Tuning a minibinder against deoxyhypusine monooxygenase

The target is deoxyhypusine monooxygenase from Strongyloidea.

Target sequence: MFRAHVAQSSEMLCVALEIDGSISRSWLIKLPSLLDPTAAADVDDVGELKSTLIDTSKLLWDRYCAMFKLRNINTDASIKALGQGLYCEDSALFRHEVAYVWGQLQSPLVIQELKDRLCLSSENRTVRHECAEALGAIATDECISILQQYIDDPERVVRESCEVALDMADYENTGEFNYAVVEA

Starting binder: SSFTDEERIQLHIAMRSLETYARIRRRYREGGGTVSERQLDMAKESAEEGLATMLSILRKHNDTGVFDL

Modelled complex:
């Protein structure tokens, strides 16, 4: 695992330069540590973090950081509190990240909320995509059944996400290290 | 730093998409059937979009290739 992380940093640089050679290597090395949403956490109170998460008068970055602090607490209460971020109407990126974090946590507590958001045809395609992948990461029989139901969705991104998520669920159920362990 | 809050989130997601594609590609090249071709293609698309977004943000804030956070 740690060797993979070191090799992954070098491989990330190679991948980025292969896609577009005009990107500065120094930016790729420095940006990850400069944009850490979990840095300098003073508050471990789920209630205070939930209040920050939903407060549209606060800076969007501070609300984003609260999301990742709630992820790190990783209790039933913090997992449910994250769900309030799905009602952030001003940023689809924010809603996308709630689904991403839930996928990292792999808690079956949020299967219904992920399903409801996946089924919402008016929701942003990228958010629906991430909900499908989160269900694939959780990988219960219920998750698999939901993904199979949406394999023929009118949106191409949703259909393809369900296919990928079913592949992920298959590998998750073989006992491999995965989504939440490697990326966290 | 002059990055807006939304730009910070976009940069964070972009860096993550590059890391994800690098990991997925490594697993695919190792064989063993743990990564489908569709997973690889989707991760690559996300990385390409992330990098394009990153370059757009960085150029806006630094025309010399030196960034200021």
């Amino acid at each position: 695992m740690f060797r993979a992380h070191v090799a992954q940093s070098s491989e990330m640089l190679c991948v980025a330069l292969e896609i577009d050679g005009s990107i500065s290597r120094s930016w790729l090395i420095k940006l990850p540590s400069l944009l850490d949403p979990t840095a300098a956490a003073d508050v471990d109170d789920v209630g205070e973090l939930k209040s920050t998460l939903i407060d549209t008068s606060k800076l969007l970055w501070d609300r984003y950081c609260a999301m990742f602090k709630l992820r790190n607490i990783n209790t039933d209460a913090s997992i449910k509190a994250l769900g309030q971020g799905l009602y952030c109407e001003d940023s689809a990126l924010f809603r996308h990240e709630v689904a991403y974090v839930w996928g990292q946590l792999q808690s079956p507590l949020v299967i219904q909320e992920l399903k409801d958001r996946l089924c919402l045809s008016s929701e942003n395609r990228t958010v629906r995509h991430e909900c499908a992948e989160a269900l694939g990461a959780i990988a219960t029989d219920e998750c698999i059944s939901i993904l199979q139901q949406y394999i023929d969705d009118p949106e191409r991104v949703v259909r393809e996400s369900c296919e990928v998520a079913l592949d992920m669920a298959d590998y998750e159920n073989t006992g491999e290290f995965n989504y939440a362990v490697v990326e966290a | 730093s002059s990055f807006t809050d939304e730009e910070r989130i976009q940069l964070h997601i972009a860096m993550r998409s590059l890391e994800t594609y690098a990991r997925i590609r490594r697993r695919y090249r190792e064989g063993g059937g743990t990564v489908s071709e569709r997973q690889l293609d989707m991760a690559k698309e996300s990385a390409e979009e992330g990098l394009a977004t990153m370059l757009s943000i960085l150029r806006k804030h630094n025309d010399t290739g030196v960034f200021d956070l």

Every structure and binding outcome here is a computer prediction, and none has been measured.

Step 1. The binder's L55, in its second helix, rests against target residues D20 and I23. Does L55K disrupt association with the target?

Prediction: No, it promotes association. Lysine keeps both contacts, adds a salt bridge to D20 and forms a hydrogen bond with the target's S22. It probably suits this partly polar spot by pairing a greasy stem with a charged tip. L55K enters the working design.

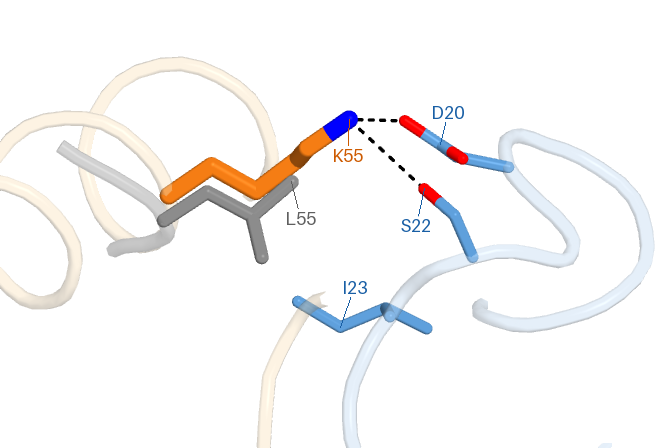
L55K beside target D20, S22 and I23, with the old side chain gray, the new one orange and target residues blue. In every panel, a dashed line is a polar contact in that particular model; only those that persist from model to model count as bonds in the text.

Step 2. D5, in the binder's first helix, touches the target's L60 and W61 and hydrogen-bonds to their backbone. Is D5N harmful or helpful to the complex?

Prediction: Harmful. Asparagine stays against both residues and reaches target L59, but the backbone hydrogen bonds disappear, which may explain the setback. The working design keeps D5.

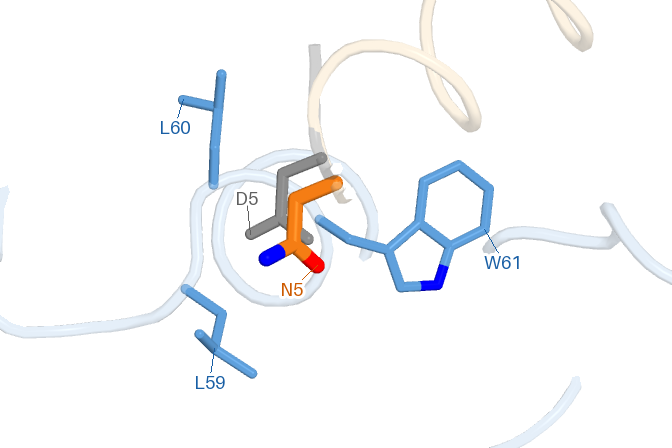
D5N with target L59, L60 and W61.

Step 3. Binder E19 lies against target M12, while R38, in the second helix, forms a salt bridge with target D167. True or false: with E19V/R38E, the binder no longer binds as well as the working design.

Prediction: True, it binds less well. V19 touches the target's Q8 and M12, and E38 brings a negative charge close to its E163 and D167. Repulsion is a plausible cause, though the two mutations cannot be separated. Both are dropped.

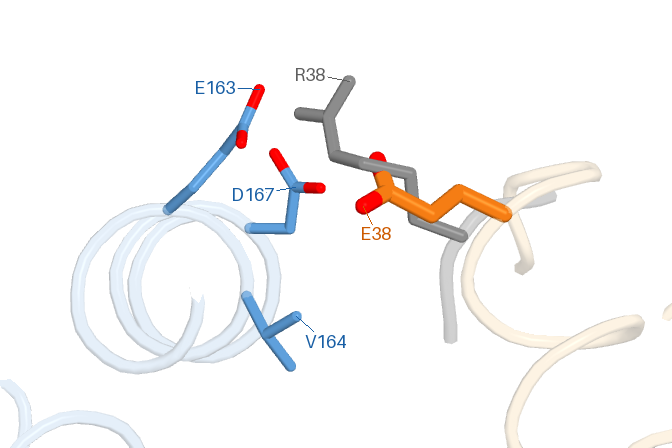
R38E near target E163, V164 and D167.

Step 4. Binder D5 bonds to the backbone of target L60 and W61, and M15, further along the first helix, contacts target M12, L28, L31 and P32. Does D5S/M15V disrupt association?

Prediction: No, association improves. Serine touches L60 and W61 and preserves the hydrogen bond to the W61 backbone that asparagine lost. The smaller V15 retains only L31 and P32. The contacts offer no clear reason for the gain, and neither mutation can be credited alone. Both join the working design.

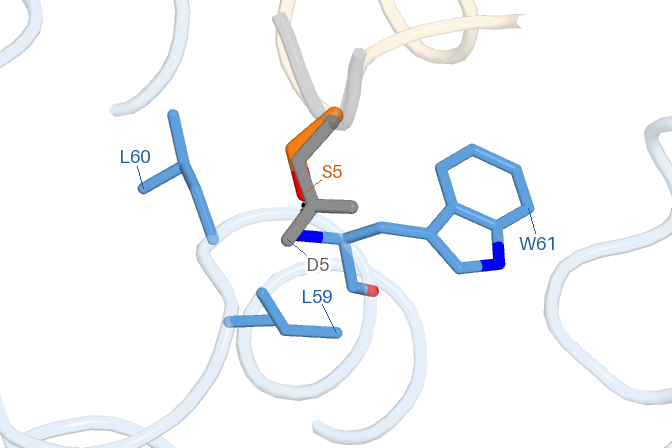
D5S with target L59, L60 and W61.

Step 5. T20, in the binder's first helix, has no lasting contact with the target. Is T20E harmful or helpful?

Prediction: Neither; it is roughly neutral. Glutamate gains a hydrogen bond to target Y100, perhaps worth little more than the bonds to water it replaces. The working design is unchanged.

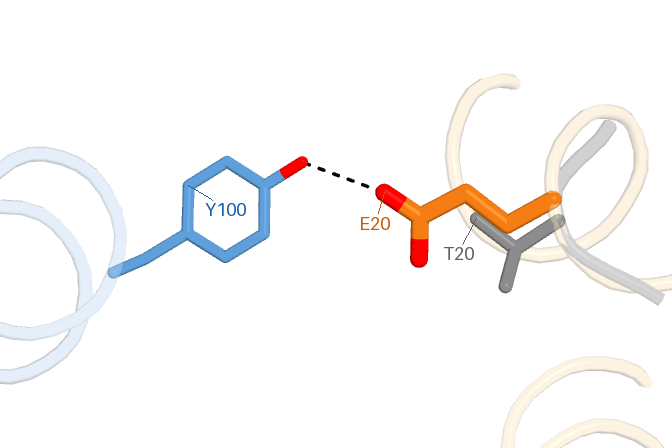
T20E and target Y100.

Step 6. The binder's first residue, S1, makes no consistent target contact, and its loop residue S36 just grazes target D167. True or false: S1N/S36R leaves the binder binding less well.

Prediction: False; it binds about as well. N1 brushes target L34, while R36 forms a salt bridge with target D170 and both lies against and hydrogen-bonds to Y171. Meanwhile, binder V15 loses touch with target L31. With no net gain, the pair is set aside.

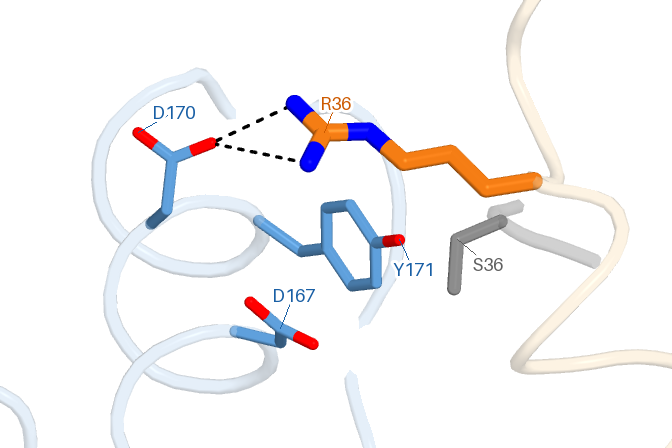
S36R with target D167, D170 and Y171.

Step 7. R8, in the binder's first helix, leans on target L35 and W61, and S36 sits at the fringe of target D167. Does R8M/S36R disrupt association?

Prediction: No, association is essentially unaffected. Methionine keeps the same neighbors, suggesting that position 8 mainly supplies nonpolar surface. R36 makes salt bridges to target D167 and D170 and again bonds to Y171. Neither mutation is kept.

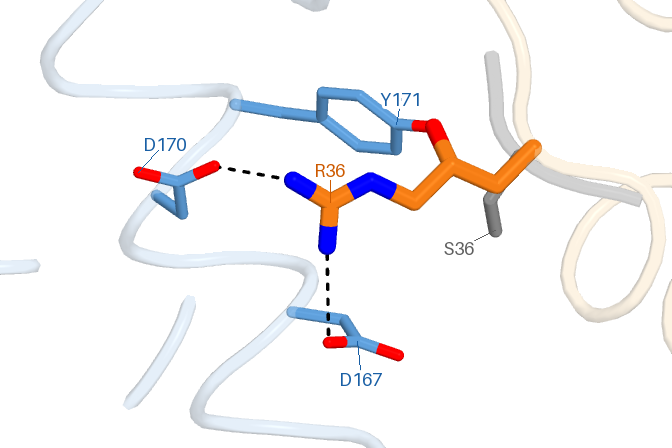
S36R beside target D167, D170 and Y171.

Step 8. Binder I13, in the first helix, contacts target L93 and E97. Is I13V harmful or helpful?

Prediction: Neither, as binding hardly changes. The shorter valine keeps E97 and lets go of L93, so that contact seems dispensable from this position. I13 stays.

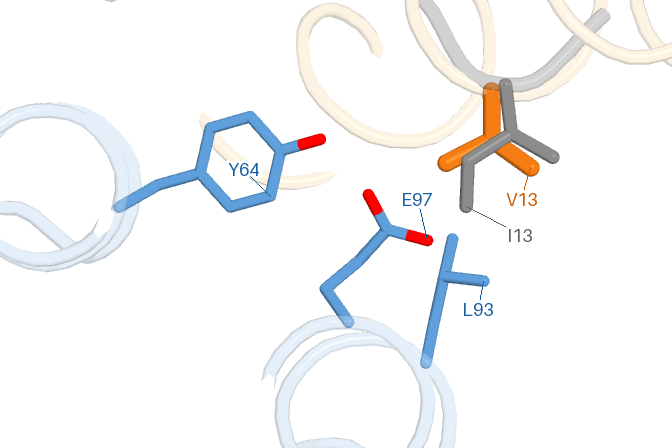
I13V with target Y64, L93 and E97.

Step 9. I9, in the binder's first helix, nestles among target L60, W61, Y64 and L93. F67, in the third helix, has no persistent target contact. True or false: I9V/F67L weakens binding.

Prediction: True, binding is weaker. V9 loses L93, L67 picks up target W27, and binder S5 shifts from target L60 and W61 toward L59. A looser fit around position 9 could be responsible, but this step cannot rule out F67L. Both are discarded.

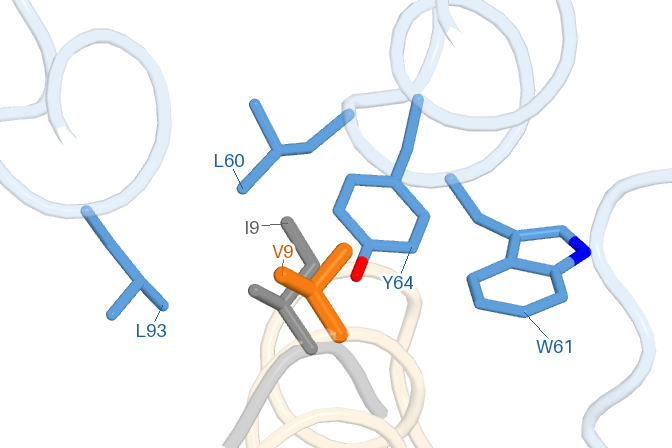
I9V among target L60, W61, Y64 and L93.

Step 10. R26, in the binder's first helix, lies against target E11 and forms a salt bridge with it. Does R26D disrupt association?

Prediction: No, association is about the same. Aspartate removes the bridge and places a like charge near E11. Water may screen these charges enough that the pairing matters little. The working design retains R26.

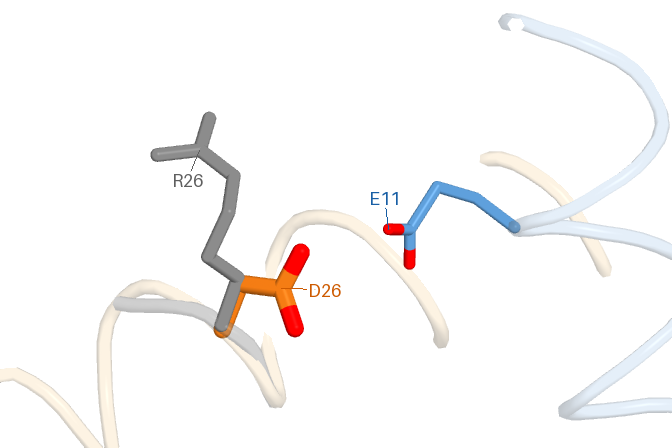
R26D and target E11.

Step 11. Binder S5 touches target L60 and W61 and bonds to the W61 backbone. M54, in the second helix, sits against target I23, L28 and L31. Is S5Y/M54W harmful or helpful?

Prediction: Harmful, by a large margin. Y5 touches L59 and W61 on the target but loses the hydrogen bond, while W54 adds target W27 to its neighbors. Contacts between binder L11 and target L31, and between binder L51 and target D20, are lost. The bulky rings may disturb the fit, though either mutation could be to blame. Neither carries forward.

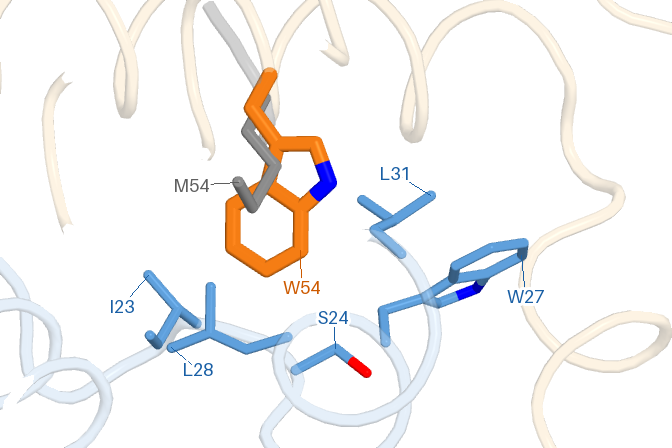
M54W with target I23, S24, W27, L28 and L31.

Step 12. Binder I9 contacts target L60, W61, Y64 and L93, and A22, later in the same helix, touches target E11 and V15. True or false: with I9V/A22E, the binder falls behind the working design.

Prediction: True, it binds less well. Both positions keep their neighbors, but E22 puts a negative charge beside E11, and binder S5 again shifts toward target L59. Repulsion, the smaller side chain at 9, or both may be at work. The pair is dropped.

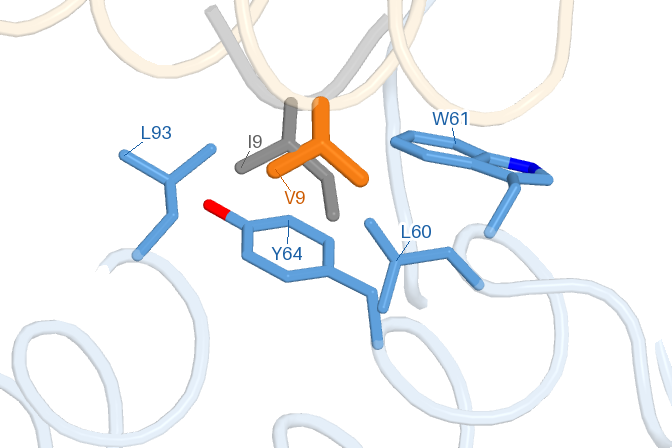
I9V beside target L60, W61, Y64 and L93.

Step 13. The binder's loop residue S36 makes only glancing contact with target D167. Does S36R alone disrupt association?

Prediction: No, association is largely unaffected. Arginine lies against target Y171, this time without salt bridges. Its changing partners across steps suggest a mobile side chain that adds little. S36 remains.

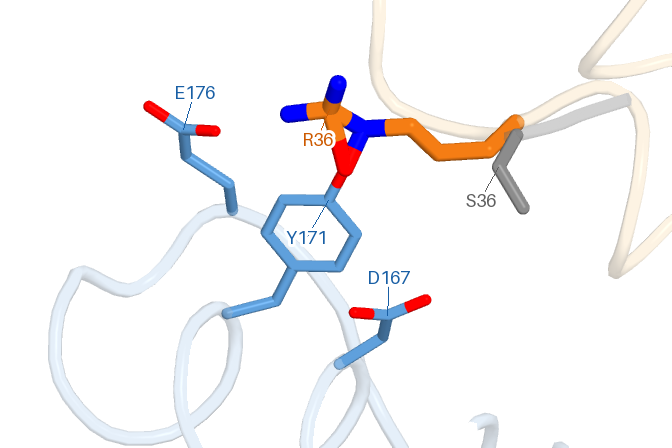
S36R near target D167, Y171 and E176.

Step 14. Binder R26 pairs with target E11 through a salt bridge. Is R26G harmful or helpful?

Prediction: Neither; it is close to neutral. Glycine makes no regular contact with the target. Together with R26D, this implies that the bridge contributes little. The working design stays as it is.

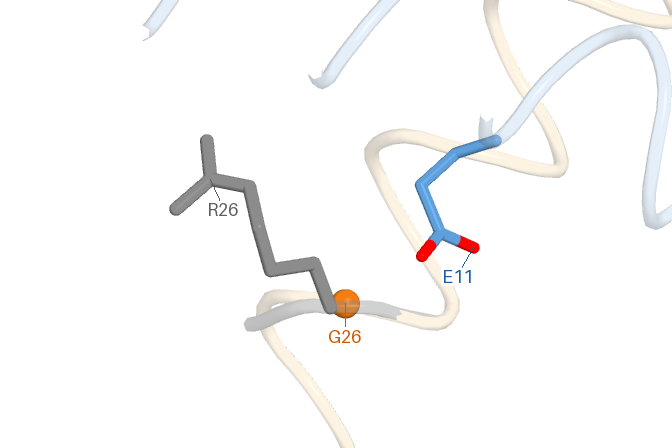
R26G and target E11.

Step 15. The neighboring binder residue, R25, forms a salt bridge with target E18. True or false: R25L weakens binding.

Prediction: False; binding holds about level. Leucine gives up the bridge and only skims target V15, so this charge pair also appears optional. The mutation is not adopted.

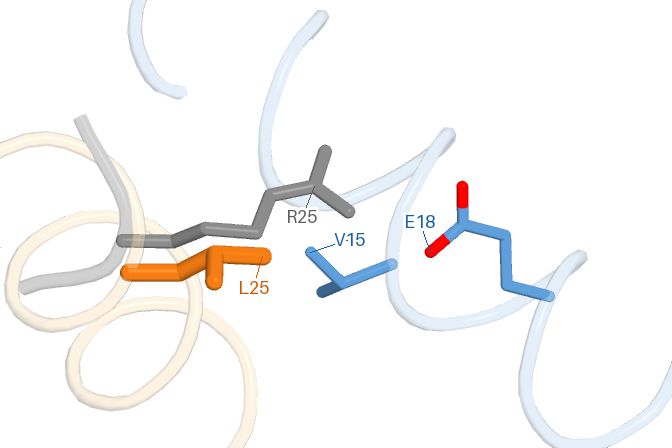
R25L with target V15 and E18.

Step 16. Binder I9 sits in the hydrophobic patch formed by target L60, W61, Y64 and L93. Does I9V alone disrupt association?

Prediction: Yes, association suffers. Valine still reaches the same residues, but binder S5 once more slips from target L60 and W61 toward L59, while bonding to the L60 backbone. Isoleucine's extra carbon probably fills the patch better and helps seat this end of the helix. I9V alone could therefore account for the losses in steps 9 and 12. I9 stays.

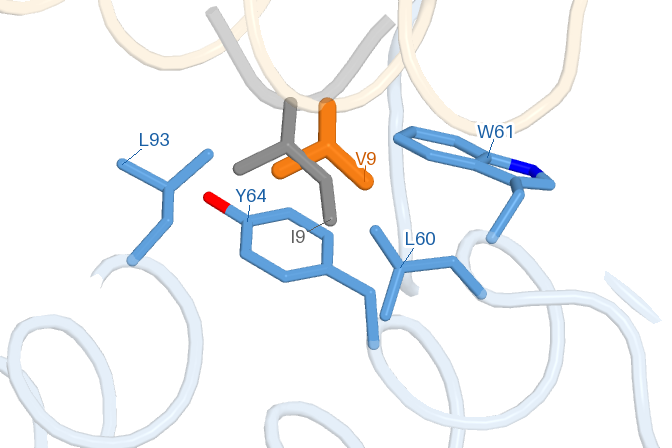
I9V with target L60, W61, Y64 and L93.

Step 17. A47, in the binder's second helix, lightly touches target I19. Is A47V harmful or helpful?

Prediction: Neither; the effect is roughly neutral. Valine settles against I19, but binder E48 loses its contact there and binder L51 loses target D20. The gain and losses may cancel, and A47 is kept.

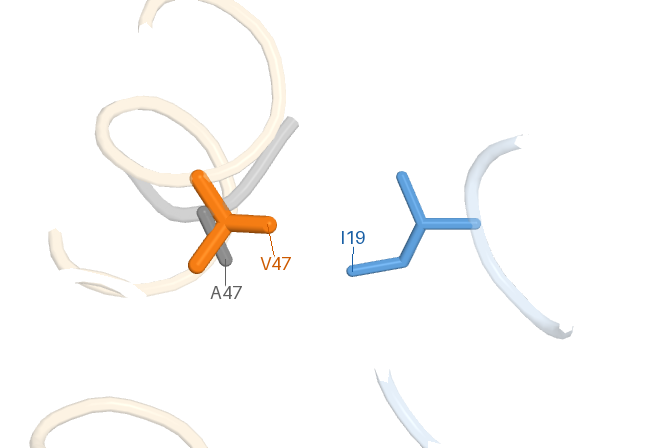
A47V and target I19.

The best design overall is the one from step 4, carrying D5S/M15V/L55K. It has a confidently modelled interface and is predicted to bind better than the start.

Final binder: SSFTSEERIQLHIAVRSLETYARIRRRYREGGGTVSERQLDMAKESAEEGLATMKSILRKHNDTGVFDL

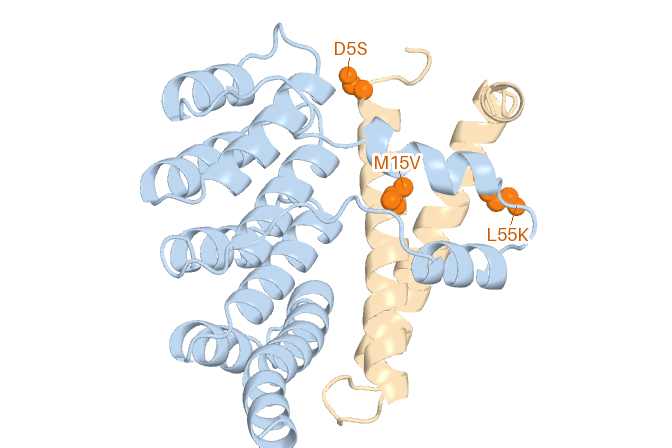
The whole final complex, with the target pale blue, the binder pale orange and side chains that differ from the start as orange spheres.

So what does this target want? The predictions favor isoleucine over valine at binder position 9, against target L60, W61, Y64 and L93. At 55 they favor lysine over leucine, reaching target D20 and S22. At 5 they lean toward a small polar side chain that bonds to the target's W61 backbone, with serine succeeding in combination with valine at 15.

The modelled interface also rests on binder L11, L18, L51, M54 and L58 meeting mostly nonpolar target surface, on H12 bonding to target Y64, and on R16 and R38 pairing with target E97 and D167, respectively. None of these was tested alone. Binder positions 8, 13, 20, 25, 26, 36 and 47 tolerate the changes tried, without predicted benefit.

The predictions argue against D5N and I9V. On evidence from paired mutations only, they also caution against large aromatics at binder positions 5 and 54 together, and against glutamate at 22 or 38, where it faces the target's own acidic residues.